# Side-chain swaps in an antibody against a HicB-like antitoxin

A protein surface crowded with carboxylates poses a chemical problem: acidic groups are well solvated, and a binder that covers them has to compensate for the water it displaces. The site studied here, on a HicB-like antitoxin domain-containing protein from unclassified Candidatus Peregrinibacteria, mixed such groups with polar and hydrophobic side chains across strands, loops and a helical stretch.

Target sequence: METPTLIGRRLFVDFTLPYLLYIDKILMFKIFTMKTIQFTVYIEQDEDGMFVGSIPAVPSCHAEGKTQAGMMKNLEEVLELCLRNVNKKEVMRTKFIGIQNLELSNA

Starting antibody Fv: VH: QVQLVQSGAEVKKPGSSVKVSCKTSGGNFDYRAINWVRQAPGQGPEWMGRVIFRFGDTNYAQKFQGRITITADKSTSTAYMELSSLTSEDTAIYYCARSRINIGESAFDYWGQGTLVTVSS VL: QSVLTQPPSASGTPGQRVTISCSGSSSNIGSFSVNWYQHLPGTAPKLLMSSNSNRPSGVPARFSGSKSGTSASLAISGLRSEDEADYYCASFDDSTIDVVFGGGTKLTVL

All structures were predicted by computer, and each outcome was a calculated assessment of the modelled interface rather than a measurement. Numbering runs sequentially along each chain and follows no antibody scheme. Binder residues are marked VH or VL, and all others belong to the target.

In the starting model, CDR-H1 and CDR-H2 met the strands and nearby loops around target E44, E47, V52 and H62. CDR-H3 reached from H62, A63 and E64 to V78 on the helix, where CDR-L3 touched L81 and R84. Each design was made from the best one so far, called the baseline, and compared with it.

## The edges of the interface and CDR-H2

The first design combined VH R32→N with VH I52→Q and ranked worse than the starting antibody. VH R32 had lain at the fringe of target D46 and D48, while VH I52 had grazed H62. The altered antibody could not be placed reliably on the target, so its contacts were unknown. Removing a positive charge near an acidic patch may have contributed, but the swaps were not separated.

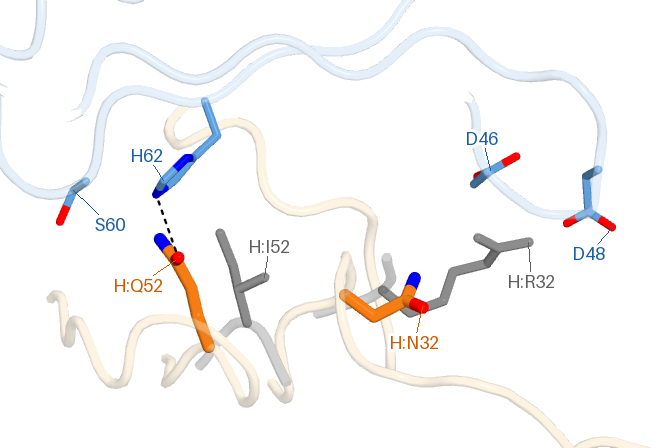
VH R32→N and VH I52→Q are shown with target D46, D48, S60 and H62, with old side chains in gray, new ones in orange and target residues in blue. Each close-up shows one of several predicted models, with close polar atoms joined by dashes; the text goes by what most predictions agree on, which may be fewer bonds.

VL I97→L, in CDR-L3, left predicted binding about the same, and the baseline was retained. The isoleucine had brushed target L81 and R84, and the leucine made similarly marginal contact with L81 and N85. Nearby, VL D94 gained packing against R84. This peripheral position appeared to accept either isomer.

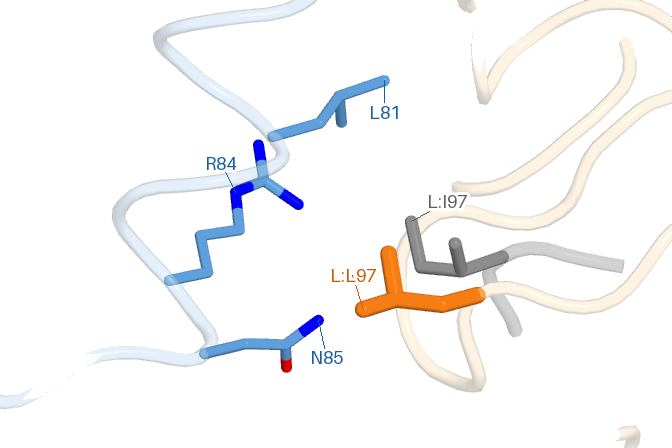
VL I97→L is shown beside target L81, R84 and N85.

With VH R54→F in CDR-H2, the antibody was a poorer predicted binder. The arginine had formed a salt bridge with target E44, and the phenylalanine design gave no dependable model of the complex. A phenyl ring cannot balance the charge of a carboxylate, so loss of the ion pair was the likely cause.

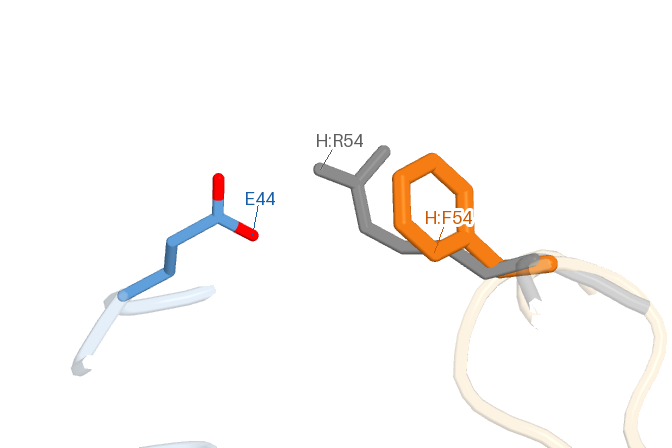
VH R54→F is shown with target E44.

VH F53→H and VH G56→R, made together in CDR-H2, produced a predicted gain and became the new baseline. Neither position held a consistent target contact before or after. Elsewhere, VH R32 gained a salt bridge to target D46, VH F55 settled against S54, and VH D57 formed a hydrogen bond to S60. The salt bridge from VH R100 to E64 and the backbone hydrogen bond between VL D94 and R84 were lost. The swaps may have adjusted the loop or made its charge better suited to an acidic target, but direct contacts did not explain the gain, and neither swap could be credited alone.

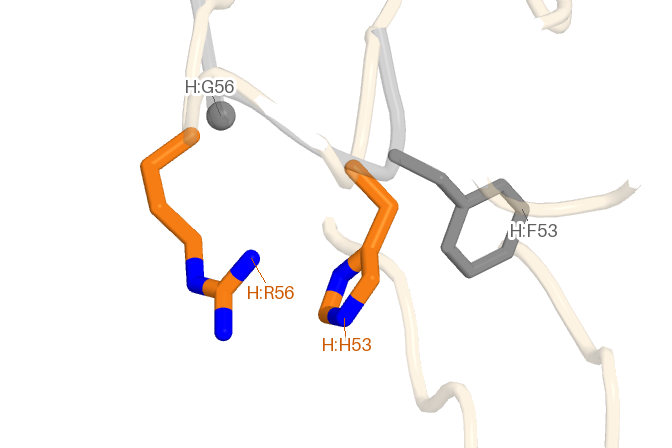
VH F53→H and VH G56→R are shown, with no target residue near enough to be drawn.

## The helix and the region around target H62

VH E105→R, in CDR-H3, ranked better and was carried forward. The glutamate had made no lasting contact, whereas the arginine formed a salt bridge with target E77 on the helix. Reversing the charge probably replaced an unfavorable approach between acids with an attraction. VH R100 also regained its salt bridge to E64, and VH N28 added hydrogen bonds with E47 and D48, although VH I101 lost a backbone hydrogen bond to E64.

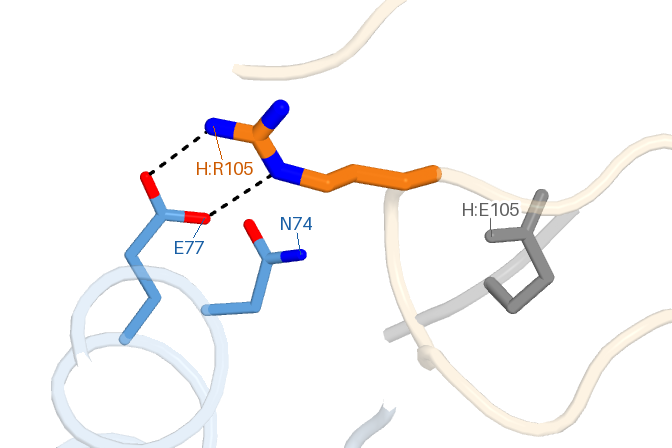
VH E105→R is shown with target N74 and E77.

Predicted binding was far weaker after VH D57→L in CDR-H2. The aspartate had hydrogen-bonded to target S60 and H62. Leucine still lay against both but could bond to neither, and VH I103 lost its packing against L81. The serine hydroxyl and histidine ring apparently needed a polar partner, which would explain why an acid suited this position despite the site's overall negative charge.

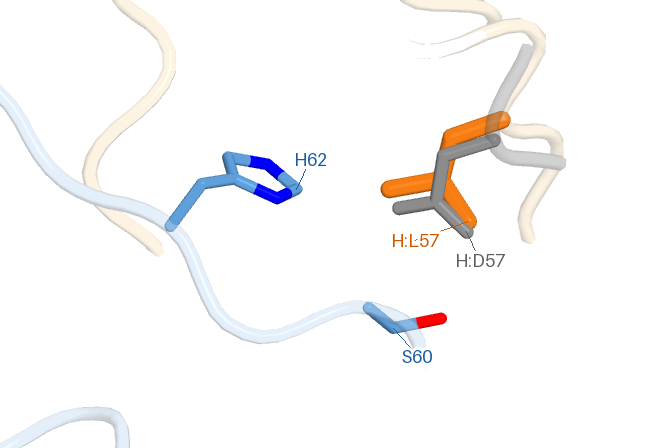
VH D57→L is shown next to target S60 and H62.

VH F55→T, in the same loop, gave a large predicted loss. The phenyl ring had covered target V52, S54 and H62 on the strands, and no trustworthy binding arrangement emerged with threonine. A short, partly polar side chain probably could not fill the space over this patch.

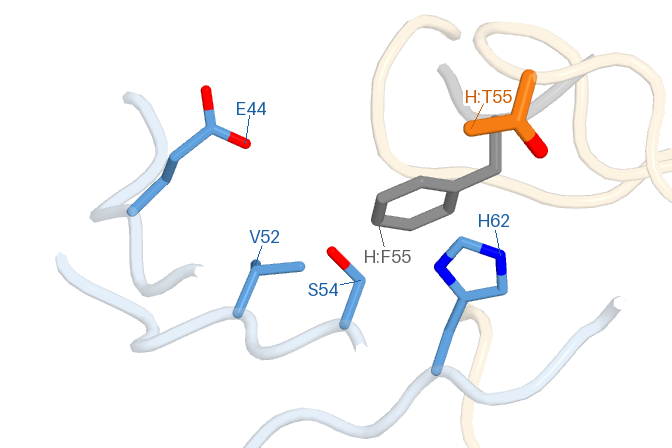
VH F55→T is shown with target E44, V52, S54 and H62.

## CDR-H1 and the acidic patch

The design pairing VH Y31→A with VH I103→Y ranked far worse. VH Y31 had hydrogen-bonded to target E44 while resting against E44, D46 and V52, and alanine kept only glancing contact with D46 and E64. VH N28 also lost its backbone hydrogen bond with E47. In CDR-H3, the new VH Y103 preserved the isoleucine's contacts with V78 and L81 and extended to C82. The contacts therefore pointed to the alanine as the likelier cause, although this design did not isolate it.

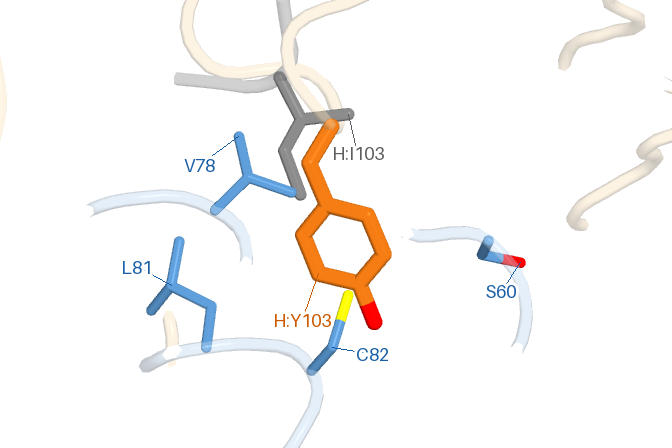
VH I103→Y is shown with target S60, V78, L81 and C82.

On its own, VH Y31→R made a much poorer predicted binder. Arginine formed a salt bridge with target D46 but gave up the hydrogen bond to E44 and the packing against V52. Its neighbor VH N28 also lost interactions with D46 and E47. Even on an acidic patch, a new ion pair evidently did not make up for a well-seated aromatic ring.

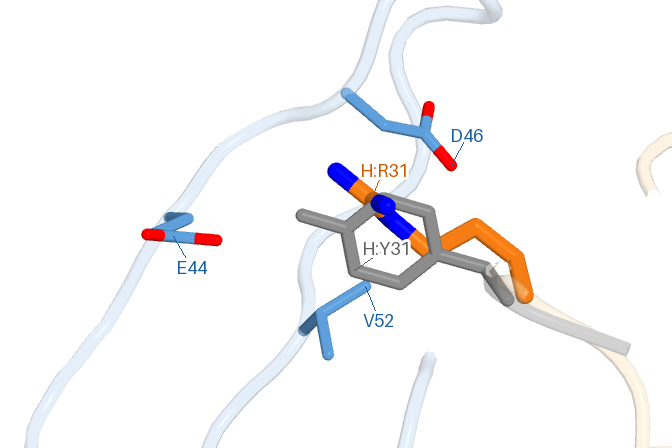
VH Y31→R is shown beside target E44, D46 and V52.

VH Y31→H also ranked worse than the baseline, though by a smaller margin. Histidine retained the hydrogen bond to target E44 and the contacts with D46 and V52, but no longer packed against E44. Among backbone hydrogen bonds, VH N28 lost its link to E47 and VH I101 gained one to E64. The series suggested that this position favored a ring able to donate a hydrogen bond, with the larger tyrosine fitting best.

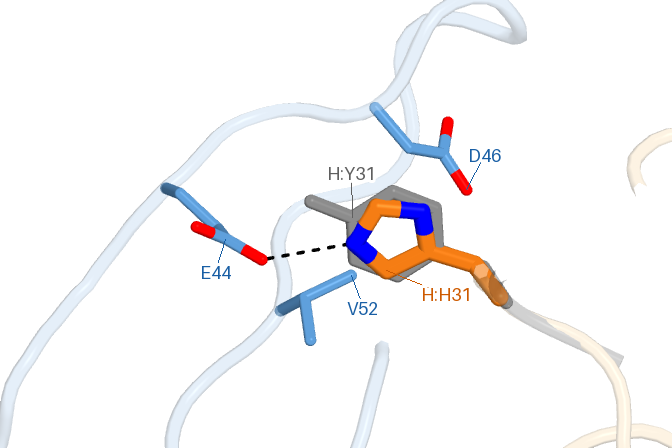
VH Y31→H is shown with target E44, D46 and V52.

A predicted loss followed VH R32→G. In this baseline the arginine formed salt bridges with target D46 and D48, whereas glycine made no persistent contact. VH N28 lost its existing hydrogen bonds with D46, E47 and D48 and formed a different one to E47. The arginine may thus have both complemented the acids and helped hold CDR-H1 against them.

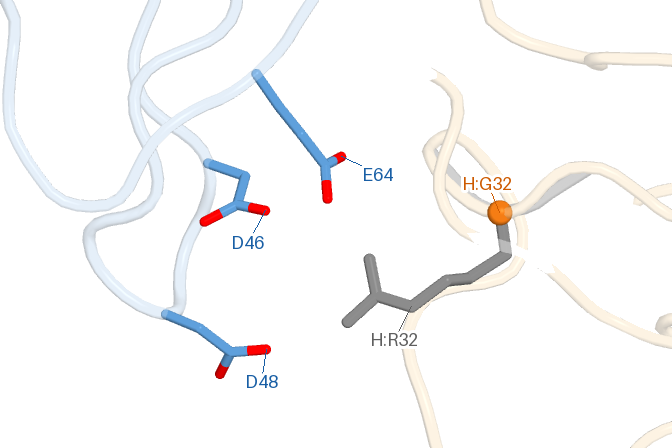
VH R32→G is shown with target D46, D48 and E64.

When VH N28→M was combined with VH F55→L, predicted binding was weaker. Methionine lay against target E47 and D48 without the hydrogen bonds that asparagine had made to this patch. In CDR-H2, leucine kept contact with V52 and H62 but not S54, and H62 exchanged packing with VH I101 for packing with VH D57. Each swap removed interactions, so either could have contributed.

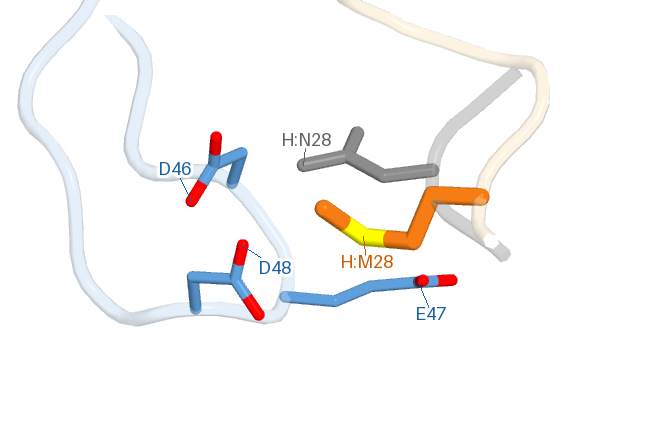
VH N28→M is shown beside target D46, E47 and D48.

VH D30→E together with the reversion VH R105→E ranked worse. Neither acid at VH position 30 engaged the target consistently. The reversion removed the salt bridge to target E77, and VH N28 lost interactions with E47 and D48. Because the opposite swap at VH position 105 had given a predicted gain by itself, the reversion was the more plausible cause.

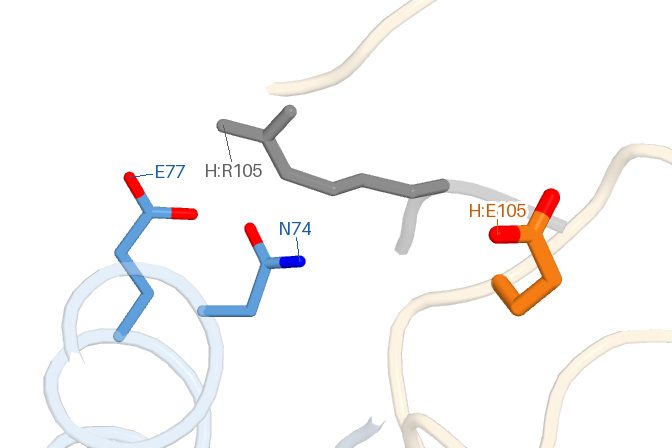
VH R105→E is shown with target N74 and E77.

VH N28→Q made no appreciable difference to predicted binding and was not adopted. The longer amide still hydrogen-bonded to target D46 and D48 and rested against E47. The backbone hydrogen bond with E47 disappeared, as did the salt bridge from VH R32 to D46, without evident cost. The amide group seemed to matter more than its exact reach.

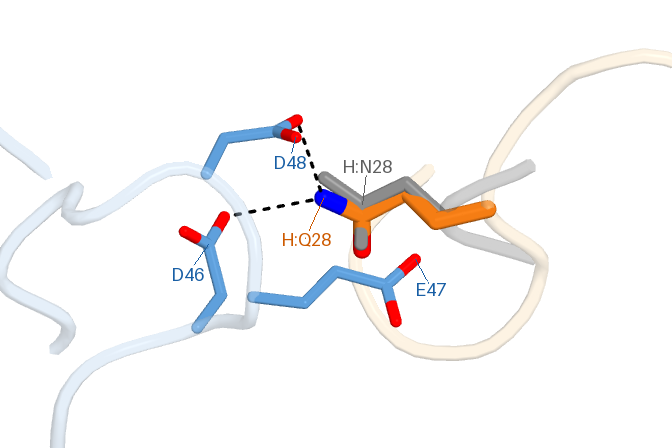
VH N28→Q is shown with target D46, E47 and D48.

## CDR-H3 between the strands and the helix

The design carrying VH I101→R was a far poorer predicted binder. Isoleucine had fitted against target H62, A63 and E64. Arginine contacted V52, H62 and A63 and formed a salt bridge with E64, while VH R105 gained a hydrogen bond to N74, so the contacts did not account for the result. One possibility was that burying a long, charged side chain cost more than it returned, particularly as VH R100 already paired with E64.

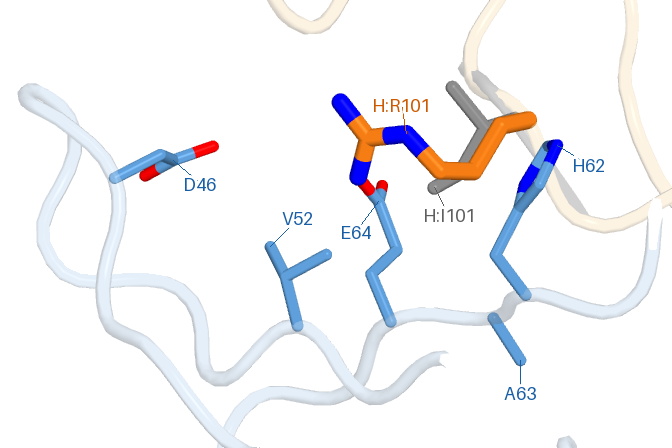
VH I101→R is shown among target D46, V52, H62, A63 and E64.

Predicted binding was stronger with VH G104→N, which joined the baseline. Glycine had offered no regular contact, whereas asparagine hydrogen-bonded to target E77 and lay against L81. VH R105 added a hydrogen bond to N74, and VL I97 came to rest on L81. In exchange, VH I103 lost its packing against V78 and L81, and VH R32 lost its salt bridge to D46. The new contacts along the helix apparently outweighed those given up.

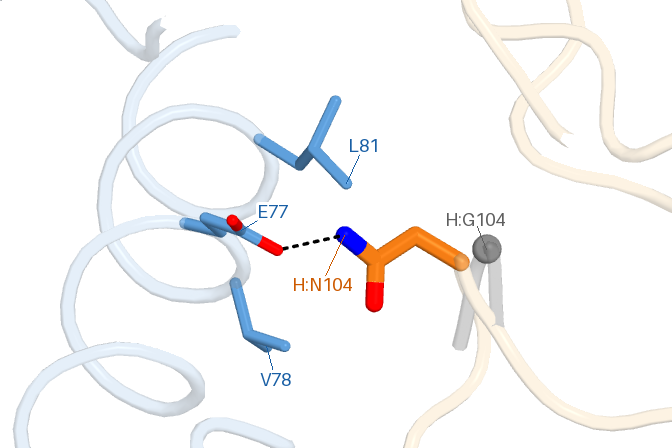
VH G104→N is shown with target E77, V78 and L81.

## The VL loops and the acidic patch

VL D94→S, in CDR-L3, ranked about level with the baseline, which was kept. Aspartate had packed against target R84 and formed a salt bridge with it. Serine preserved the backbone hydrogen bond to R84 and offered a side-chain hydrogen bond in place of the ion pair. A neutral polar partner appeared sufficient here, perhaps because water screens charges at the edge of an interface.

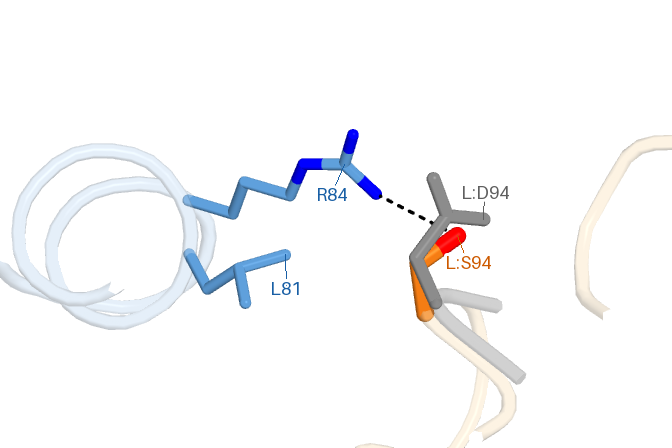
VL D94→S is shown beside target L81 and R84.

Combining VH N28→D with VL S31→I led to a predicted loss. VL position 31, in CDR-L1, had no stable target contact with either side chain. At VH position 28, an amide that had hydrogen-bonded to target D46 and D48 became a carboxylate close to D46 and E47. Aspartate resembles asparagine in shape but lacks its hydrogen-bond donor and repels other acids. That was the likelier explanation, although an effect of the VL swap could not be excluded.

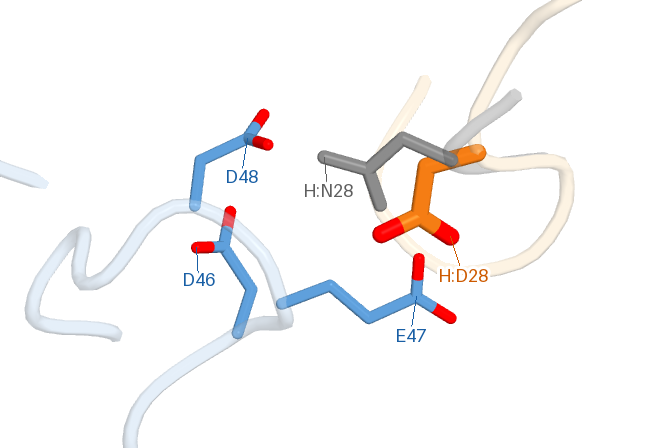
VH N28→D is shown with target D46, E47 and D48.

## The interface as a whole

The best design overall carried VH F53→H, VH G56→R, VH G104→N and VH E105→R, with VL unchanged. It ranked far better than the starting antibody, and its interface was predicted with confidence.

Final antibody Fv: VH: QVQLVQSGAEVKKPGSSVKVSCKTSGGNFDYRAINWVRQAPGQGPEWMGRVIHRFRDTNYAQKFQGRITITADKSTSTAYMELSSLTSEDTAIYYCARSRININRSAFDYWGQGTLVTVSS VL: QSVLTQPPSASGTPGQRVTISCSGSSSNIGSFSVNWYQHLPGTAPKLLMSSNSNRPSGVPARFSGSKSGTSASLAISGLRSEDEADYYCASFDDSTIDVVFGGGTKLTVL

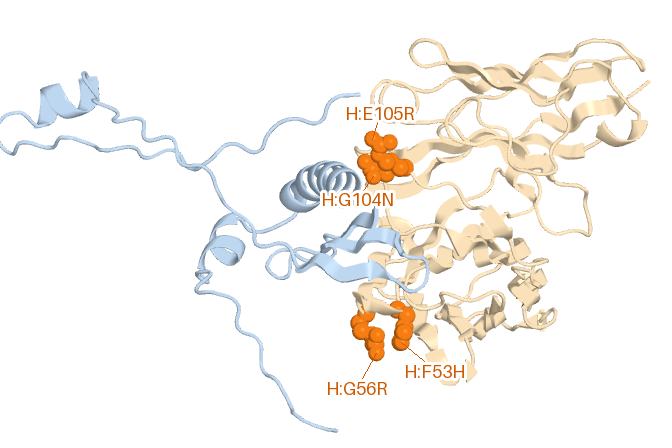
The whole final complex is shown with the target in pale blue, the binder in pale orange and the side chains that differ from the start as orange spheres.

Over the strands, the predictions favored aromatic and aliphatic side chains: tyrosine at VH 31 to cover target V52 and hydrogen-bond to E44, phenylalanine at VH 55 across V52, S54 and H62, and isoleucine at VH 101 against H62, A63 and E64. Beside them, they favored a hydrogen-bond acceptor, aspartate at VH 57, for S60 and H62.

Around this center, the predictions favored positive charges and amides facing the target's acids. Arginine suited VH 32 near D46 and D48, VH 54 at E44 and VH 105 at E77. Either asparagine or glutamine served at VH 28, and asparagine at VH 104 engaged the helix. VH H53 and VH R56 were favored as a pair without consistent contact of their own. VH R100, VH N102 and VL F92 also made contacts but were never varied, while VL 94 tolerated serine and VL 97 tolerated leucine.

The predictions argued against shrinking the central aromatic rings, replacing polar partners with hydrophobic ones and, less directly, placing acids at VH 28 or VH 105. They also argued against adding positive charge indiscriminately: arginine was favored where it could reach an acid from the margin, but gave large predicted losses where it displaced the packing residues at VH 31 and VH 101.